# Side-chain changes in a nanobody designed against a GreA/GreB family elongation factor

The target was a GreA/GreB family elongation factor from Ramlibacter: MQSFVPRPPGRIVTQTDYVHLTRLLREGGPELPGASEVELALREGVLLASSSVAPGVVTMGAQVFLVGDADEPPTQVTLVYPQDADSASGRISVLSPLGAGLFGLSVGETASWRAFGRVHSARIVSVLAKHANARGVAP

The starting nanobody, numbered sequentially along its chain, was: QVQLQESGGGLVQPGGSLRLSCAASGDVSSIISVGWYRQSPGKQRELVATITENGRTYHVYSVKGRFTISRENAKNAWYLQMNSLKPEDTGVYYCHAFTMDEEESWGQGTQVTVSS

In silico complex, binder last:
Amino acid sequence: MQSFVPRPPGRIVTQTDYVHLTRLLREGGPELPGASEVELALREGVLLASSSVAPGVVTMGAQVFLVGDADEPPTQVTLVYPQDADSASGRISVLSPLGAGLFGLSVGETASWRAFGRVHSARIVSVLAKHANARGVAP
Amino acid sequence: QVQLQESGGGLVQPGGSLRLSCAASGDVSSIISVGWYRQSPGKQRELVATITENGRTYHVYSVKGRFTISRENAKNAWYLQMNSLKPEDTGVYYCHAFTMDEEESWGQGTQVTVSS
């Protein structure tokens, strides 16, 4: 309130992802390193209808193009539920450190995650989000 | 199933205030979020503000500091207090609810007109 700059909105979560991830975490799936970060995103993130979410937001099912250090090749991952994870095809669990670090961020932001005692980071350069157009109408 | 009815719209001069109300009936305990949206003439329906079941709010930048979304505890009602109204706030305002069963509901809308 006293600042000229509004507090950043934090992560963006679709209402559908909120419901499904809330159920996942409540049903007692394996406790994984990213679970607390996802719980925080659900509790403190901006909760929007899928039709109100910009295309560049990392939602469940999104294909995400990442770049790390300048000399590393770009990486593509798909953010999935734990049961659909397959590292050989680049499908990463939202409850993995990287998946949790990406969830709810947008193109142009940098994801950070902790793995194997180190902090890693990568910039999100593109997102192909699965976006439900619930109303089917564009103005 | 949730049904929503908006009220409180009207004609107001620039700088004035209005308070919109959204009354819910039906399976209201399943609601996880309520939002206010608006549609200006010739434009897409756009988000104005949201409130979650635990009371956390979000307001889009264009209305932050002027509009406040809130919920009346013990009642199935939500409000949008609109202060310092501008002509660009003119539009039809819709209440929206989303449930844990992934159902969404929209009200019929209430007209807000800000003009001299």
């Amino acid at each position: 309130m006293q600042s000229f700059v509004p507090r950043p909105p934090g992560r963006i979560v679709t209402q559908t992802d909120y419901v499904h991830l809330t159920r996942l975490l409540r049903e007692g799936g394996p406790e994984l390193p990213g679970a607390s970060e996802v719980e925080l995103a659900l509790r403190e993130g901006v909760l929007l209808a899928s039709s109100s979410v910009a295309p560049g937001v990392v939602t469940m099912g999104a294909q995400v193009f990442l770049v790390g250090d300048a000399d590393e090749p770009p990486t593509q991952v798909t953010l999935v539920y734990p049961q659909d994870a397959d590292s050989a095809s680049g499908r990463i669990s939202v409850l993995s450190p990287l998946g949790a670090g990406l969830f709810g961020l947008s193109v142009g932001e940098t994801a950070s995650w902790r793995a194997f005692g180190r902090v890693h980071s990568a910039r999100i350069v593109s997102v192909l989000a699965k976006h439900a157009n619930a109303r089917g109408v564009a103005p | 199933q949730v049904q929503l009815q908006e009220s409180g719209g009207g004609l107001v001069q620039p700088g004035g205030s209005l308070r919109l109300s959204c009354a819910a009936s039906g399976d209201v305990s399943s609601i996880i979020s309520v939002g206010w949206y608006r549609q200006s003439p010739g434009k897409q329906r756009e988000l104005v503000a949201t409130i979650t079941e635990n009371g956390r709010t979000y307001h889009v930048y264009s209305v932050k500091g002027r509009f406040t979304i809130s919920r009346e505890n013990a009642k199935n009602a939500w409000y949008l207090q609109m202060n310092s109204l501008k002509p660009e706030d003119t539009g039809v305002y819709y209440c929206h609810a989303f449930t844990m069963d992934e159902e969404e509901s929209w009200g019929q809308g209430t007209q807000v007109t800000v003009s001299s």

All structures and effects on binding were computed predictions, presumably reasonable but not measured.

(1) The first mutant carried Thr52Asp + Arg56Trp in CDR2. Thr52 had rested on target Leu47, while Arg56 had lain against target Glu44 and hydrogen-bonded to its backbone. Under these changes, predicted binding was far worse, and the starting design remained the parent. The binder shifted, with both residues keeping their packing partners and Trp56 bonding to the backbone of target Arg43. Losing a positive charge near Glu44 or placing a carboxylate against a leucine could each have been costly.

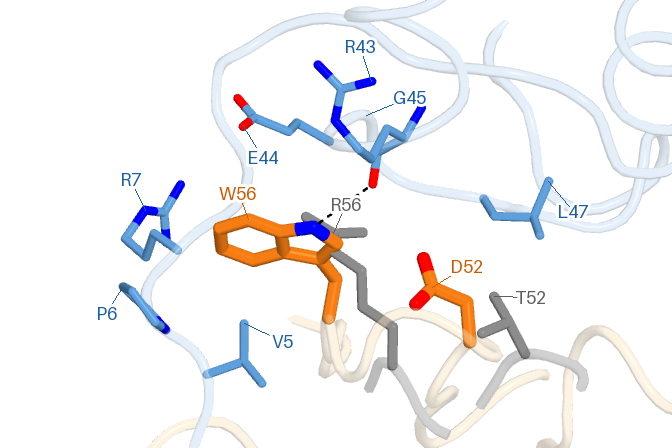
Thr52Asp + Arg56Trp, with old side chains in gray, new ones in orange and target residues, including Arg43, Glu44 and Leu47, in blue. In every panel, a dashed line is a polar contact in that particular model; some don't hold up in repeat predictions, and the text doesn't count them.

(2) His96Gln + Met100Val altered CDR3, where His96 had grazed target Gln15, and Met100 had packed against target Val19 and Thr22 while its backbone bonded to Arg23. The pair was flagged as probably looser than the parent in the prediction and was dropped. In a shifted pose, Gln96 bonded to Gln15, binder Tyr37 bonded to the backbone of target Ala49, and binder Phe98 reached Val19. Val100 only skimmed Val19 and Arg23, so the gains may not have repaid the loss of methionine's reach.

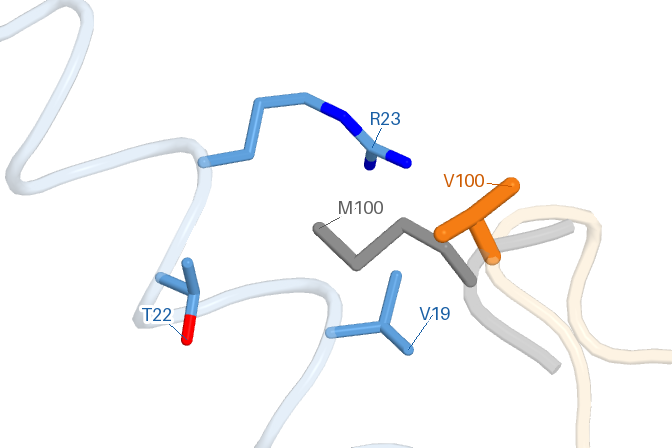
Met100Val beside target Val19, Thr22 and Arg23.

(3) Ser33Asp + Arg56Lys replaced the CDR1 serine that bonded to target Gln15 and the arginine on target Glu44. This combination tended to improve modelled binding and became the parent. Asp33 kept the Gln15 bond and added packing on target Leu47, Lys56 formed a salt bridge with Glu44, and binder Asn54 gained a hydrogen bond to target Tyr18. Either change could have supplied the benefit.

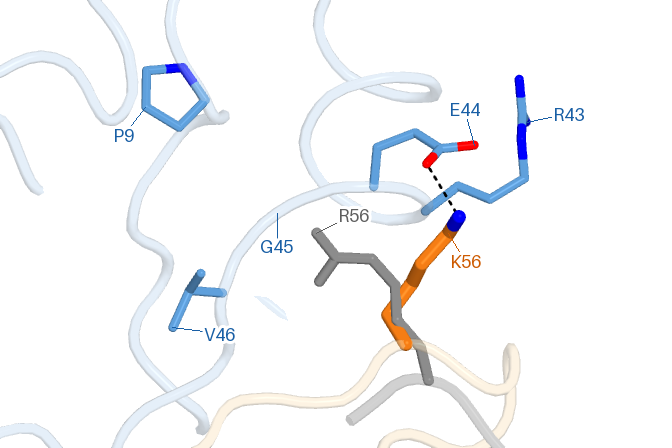
Arg56Lys beside target Arg43, Glu44, Gly45 and Val46.

(4) Asn54Phe exchanged a CDR2 residue that had bonded to target Tyr18 and leaned on target Arg43. Within the binder, this change increased predicted affinity and was carried forward. Phe54 packed against both residues, suggesting that the tyrosine ring and the long arginine side chain were better served by an aromatic surface than by a small amide.

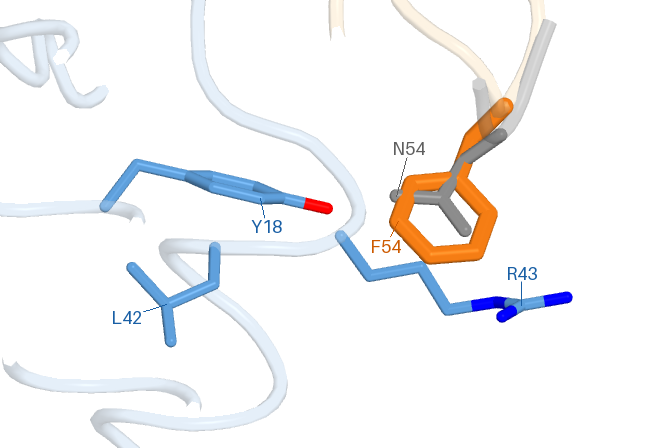
Asn54Phe beside target Tyr18, Leu42 and Arg43.

(5) Asp33Gly + Asp101Glu removed the side chain contacting target Gln15 and Leu47 and lengthened one at the fringe of target Arg23. Under these changes, computed binding was essentially unaffected, and the parent was kept. Gly33 lost the hydrogen bond and scarcely reached Leu47, while Glu101 stayed peripheral. Unless the changes offset each other, Asp33 contributed little.

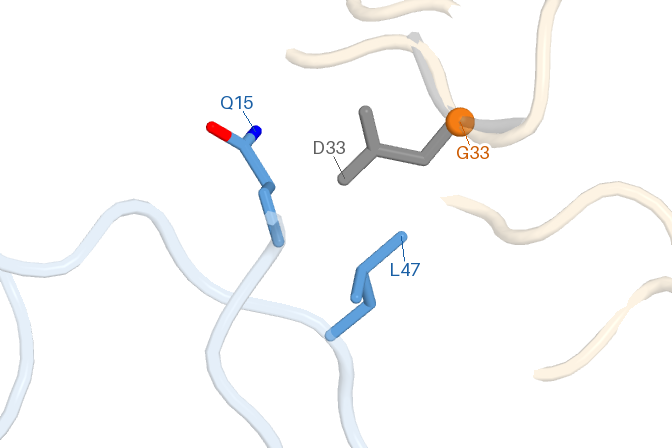
Asp33Gly beside target Gln15 and Leu47.

(6) Phe54Ala + Phe98Met replaced two rings, the first lying on target Tyr18 and Arg43 and the second on target Gln15. The prediction flagged this mutant as probably far looser than the parent, and it was discarded. It could not be placed reliably on the target. Lost aromatic packing was a plausible cause, although the two positions were not separated.

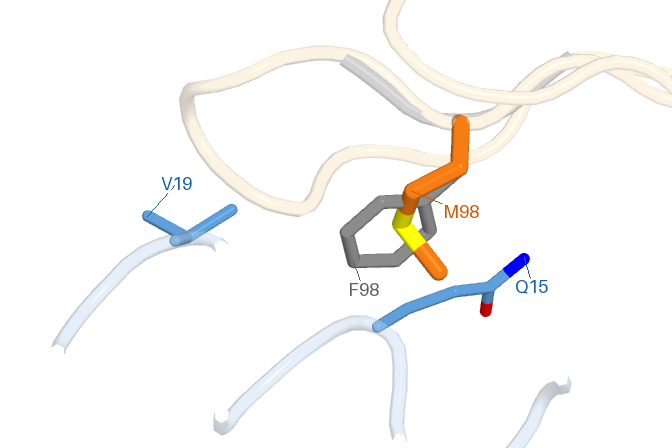
Phe98Met, overlaid on the parent's pose, beside target Gln15 and Val19.

(7) Ile32Tyr + Thr57Ile enlarged a CDR1 residue seated on target Tyr18 and Leu47 and a CDR2 residue that brushed target Val46. Together they tended to worsen modelled binding greatly and were not kept. No dependable binding arrangement emerged. Tyrosine may have been too bulky for its site, but an effect of Ile57 could not be excluded.

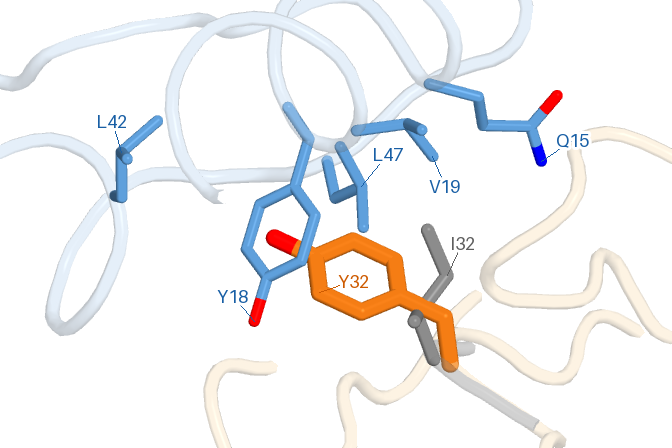
Ile32Tyr, overlaid on the parent's pose, among target Gln15, Tyr18, Val19, Leu42 and Leu47.

(8) Lys56Arg restored the original residue where lysine now lay along target Glu44 and Val46. The change did not appreciably alter predicted affinity, so lysine stayed. Arg56 kept the Val46 contact and approached the like charge of target Arg7, apparently at little net cost.

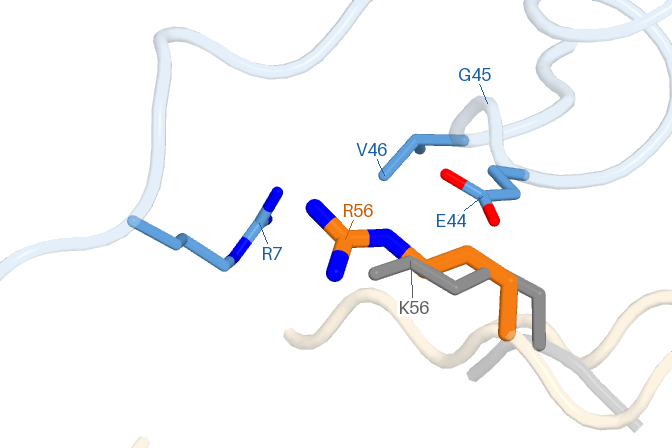
Lys56Arg beside target Arg7, Glu44 and Val46.

(9) Phe54Gln + Phe98Ser put polar residues in place of the rings covering target Tyr18, Arg43 and Gln15. Under this pair, binding was expected to be far worse, and the parent stood. The binder's position became uncertain. As in mutant 6, the replacements presumably could not reproduce the broad packing surface of one or both rings.

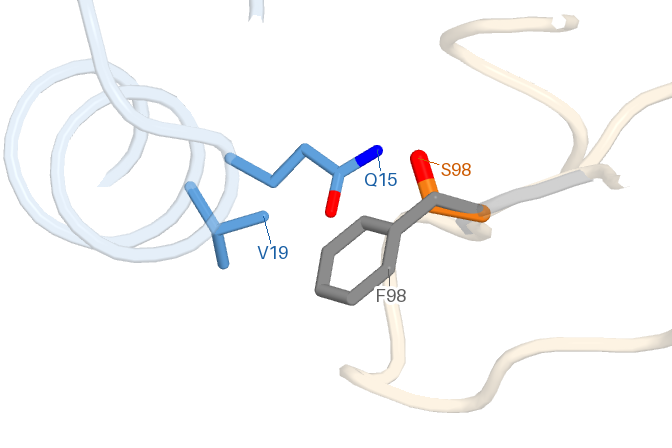
Phe98Ser, overlaid on the parent's pose, beside target Gln15 and Val19.

(10) Phe54Glu changed only the ring against target Tyr18 and Arg43. It was flagged as probably much looser than the parent in the prediction and was set aside. No convincing complex formed, even though glutamate might have paired with Arg43. This single change suggested that the site favored nonpolar packing over complementary charge.

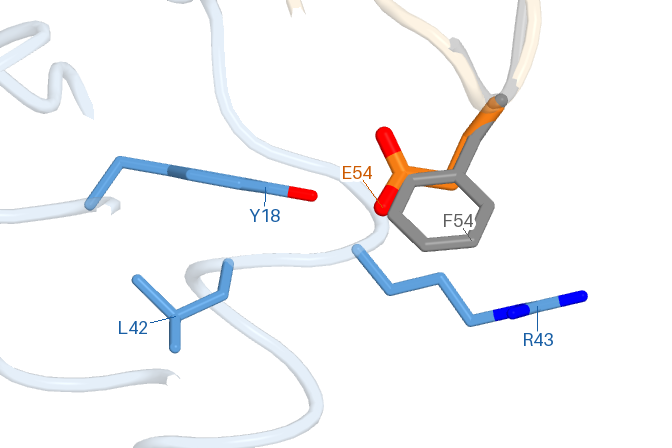
Phe54Glu, overlaid on the parent's pose, beside target Tyr18, Leu42 and Arg43.

(11) Thr52Ser + Glu102Val trimmed the threonine on target Leu47 and replaced a CDR3 glutamate that lay against target Val19 and His20, hydrogen-bonding to the latter. The pair tended to leave computed binding alone and was not adopted. Ser52 made only faint contact with Leu47, and Val102 retained just Val19, so the His20 bond appeared dispensable.

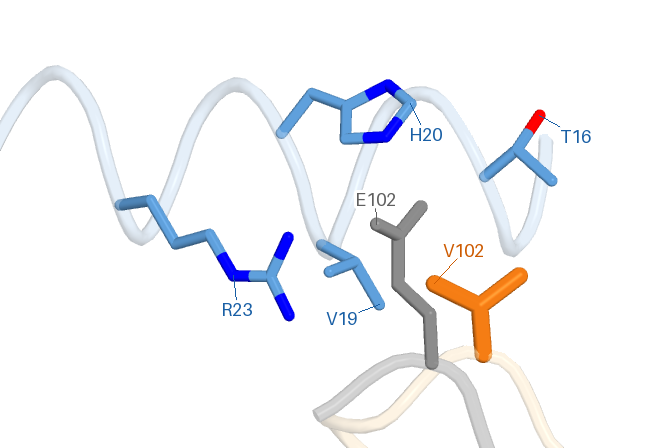
Glu102Val beside target Thr16, Val19, His20 and Arg23.

(12) Phe54Lys substituted a flexible, positive side chain for the ring on target Tyr18 and Arg43. Within the binder, this change sharply decreased predicted affinity, and phenylalanine was retained. Lys54 lost Tyr18 and hardly met Arg43. Charge repulsion may have contributed, but because glutamate had also fared badly, loss of the ring was the simpler explanation.

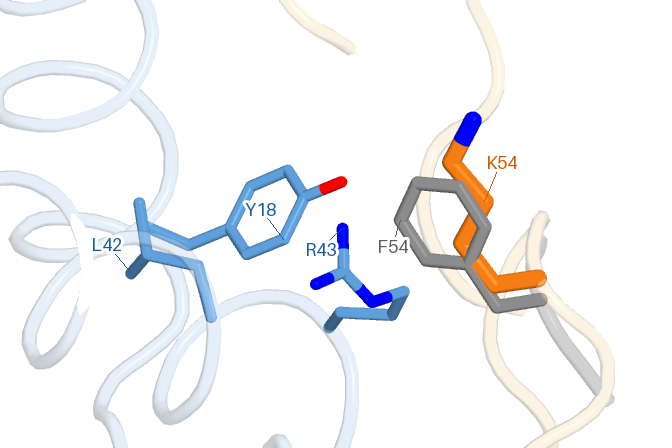
Phe54Lys beside target Tyr18, Leu42 and Arg43.

(13) Thr57Phe + Phe98Met added a ring where threonine had lightly touched target Val46 and removed the one on target Gln15. Under these changes, modelled binding was far worse, leaving the parent in place. No trustworthy pose was found despite the presence of Phe54. Every mutant altering binder position 57 or 98 had fared poorly, hinting that these residues mattered, but neither was changed alone.

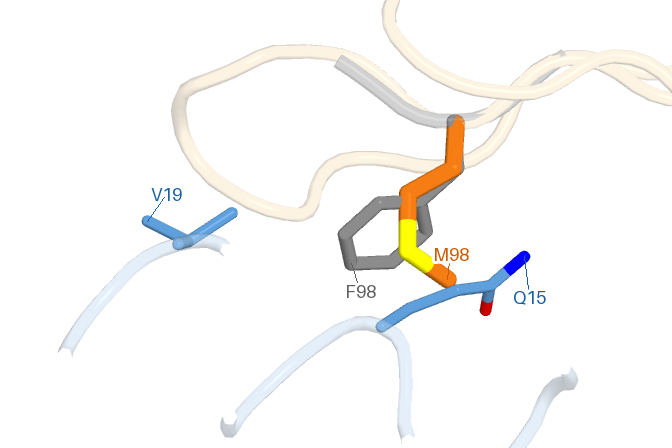
Phe98Met, overlaid on the parent's pose, near target Gln15 and Val19.

(14) Ile32Val shortened the residue touching target Tyr18 and Leu47. The prediction flagged it as probably indistinguishable from the parent, which was kept. Val32 held Tyr18 but released Leu47, and binder Lys56 gained contact with target Gly45. A smaller branched side chain seemed sufficient here.

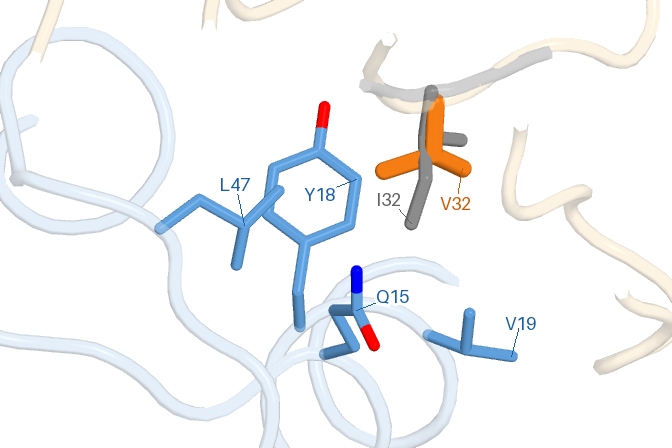
Ile32Val beside target Gln15, Tyr18, Val19 and Leu47.

(15) Asp33Asn + Thr52Ser altered two residues resting on target Leu47, of which Asp33 also bonded to target Gln15. This combination tended to improve predicted binding and became the parent. Both residues still touched Leu47, while Asn33 kept the Gln15 bond, packed against that residue and also bonded to the Leu47 backbone. Elsewhere in the binder, Thr50 bonded to the same backbone, Lys56 reached target Gly45, and Ile32 lost Leu47. Unlike aspartate, asparagine can donate hydrogen bonds, which may have suited this target strand, although its effect was not isolated.

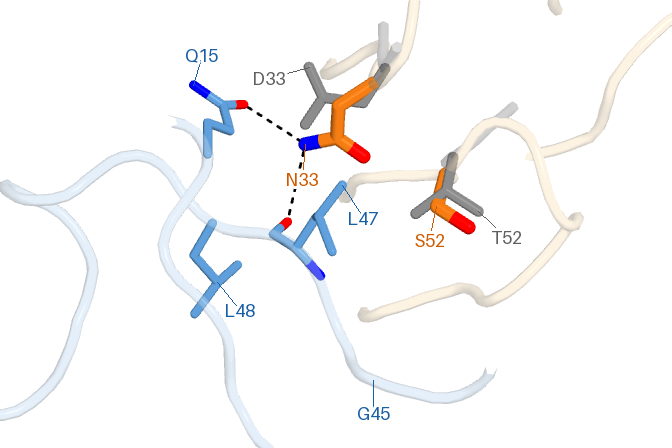
Asp33Asn + Thr52Ser beside target Gln15, Gly45, Leu47 and Leu48.

(16) Lys56Gln removed the charge from the side chain running along target Glu44, Gly45 and Val46. The change left computed affinity about the same and was not carried forward. Gln56 still lay on Glu44 and Gly45, implying that a positive charge was not essential there.

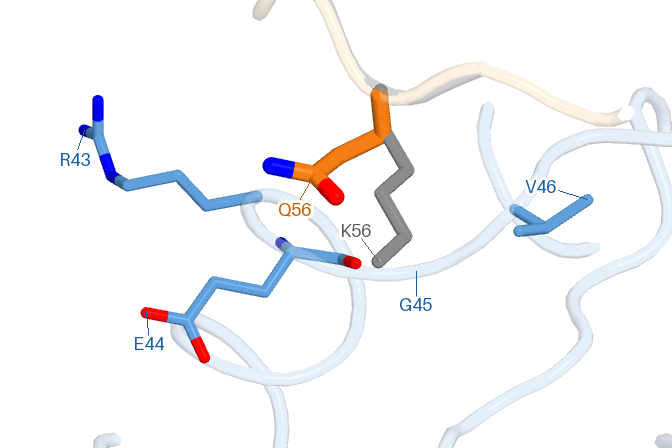
Lys56Gln beside target Arg43, Glu44, Gly45 and Val46.

The best design was mutant 15, which differed from the start by Ser33Asn + Thr52Ser + Asn54Phe + Arg56Lys. It was predicted to bind far better than the starting nanobody, through a confidently modelled interface.

Its sequence was: QVQLQESGGGLVQPGGSLRLSCAASGDVSSIINVGWYRQSPGKQRELVATISEFGKTYHVYSVKGRFTISRENAKNAWYLQMNSLKPEDTGVYYCHAFTMDEEESWGQGTQVTVSS

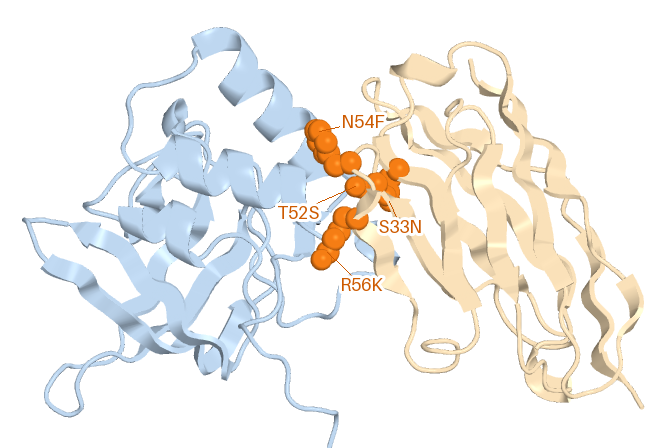
The final complex, with the target in pale blue, the binder in pale orange and side chains differing from the start as orange spheres.

The predictions most clearly favored phenylalanine at binder position 54, against target Tyr18 and Arg43; asparagine was weaker, and either charge was far worse. Along the target's Val46 to Leu48 strand, they favored Asn33 together with a small Ser52, with Asn33 and Thr50 bonding to the Leu47 backbone and binder Tyr58 covering Val46 and Leu48. On the target helix, the best design retained Phe98 against Gln15 and the long, nonpolar Met100 against Val19 and Thr22, although support for both came only from paired changes.

Elsewhere in the binder, the predictions accepted isoleucine or valine at position 32, lysine, arginine or glutamine at 56, and, in one paired change, valine for glutamate at 102. Besides removal of the Phe54 ring, they disfavored Asp52 with Trp56, Gln96 with Val100, and the combinations that replaced Phe98 or added bulk at positions 32 and 57.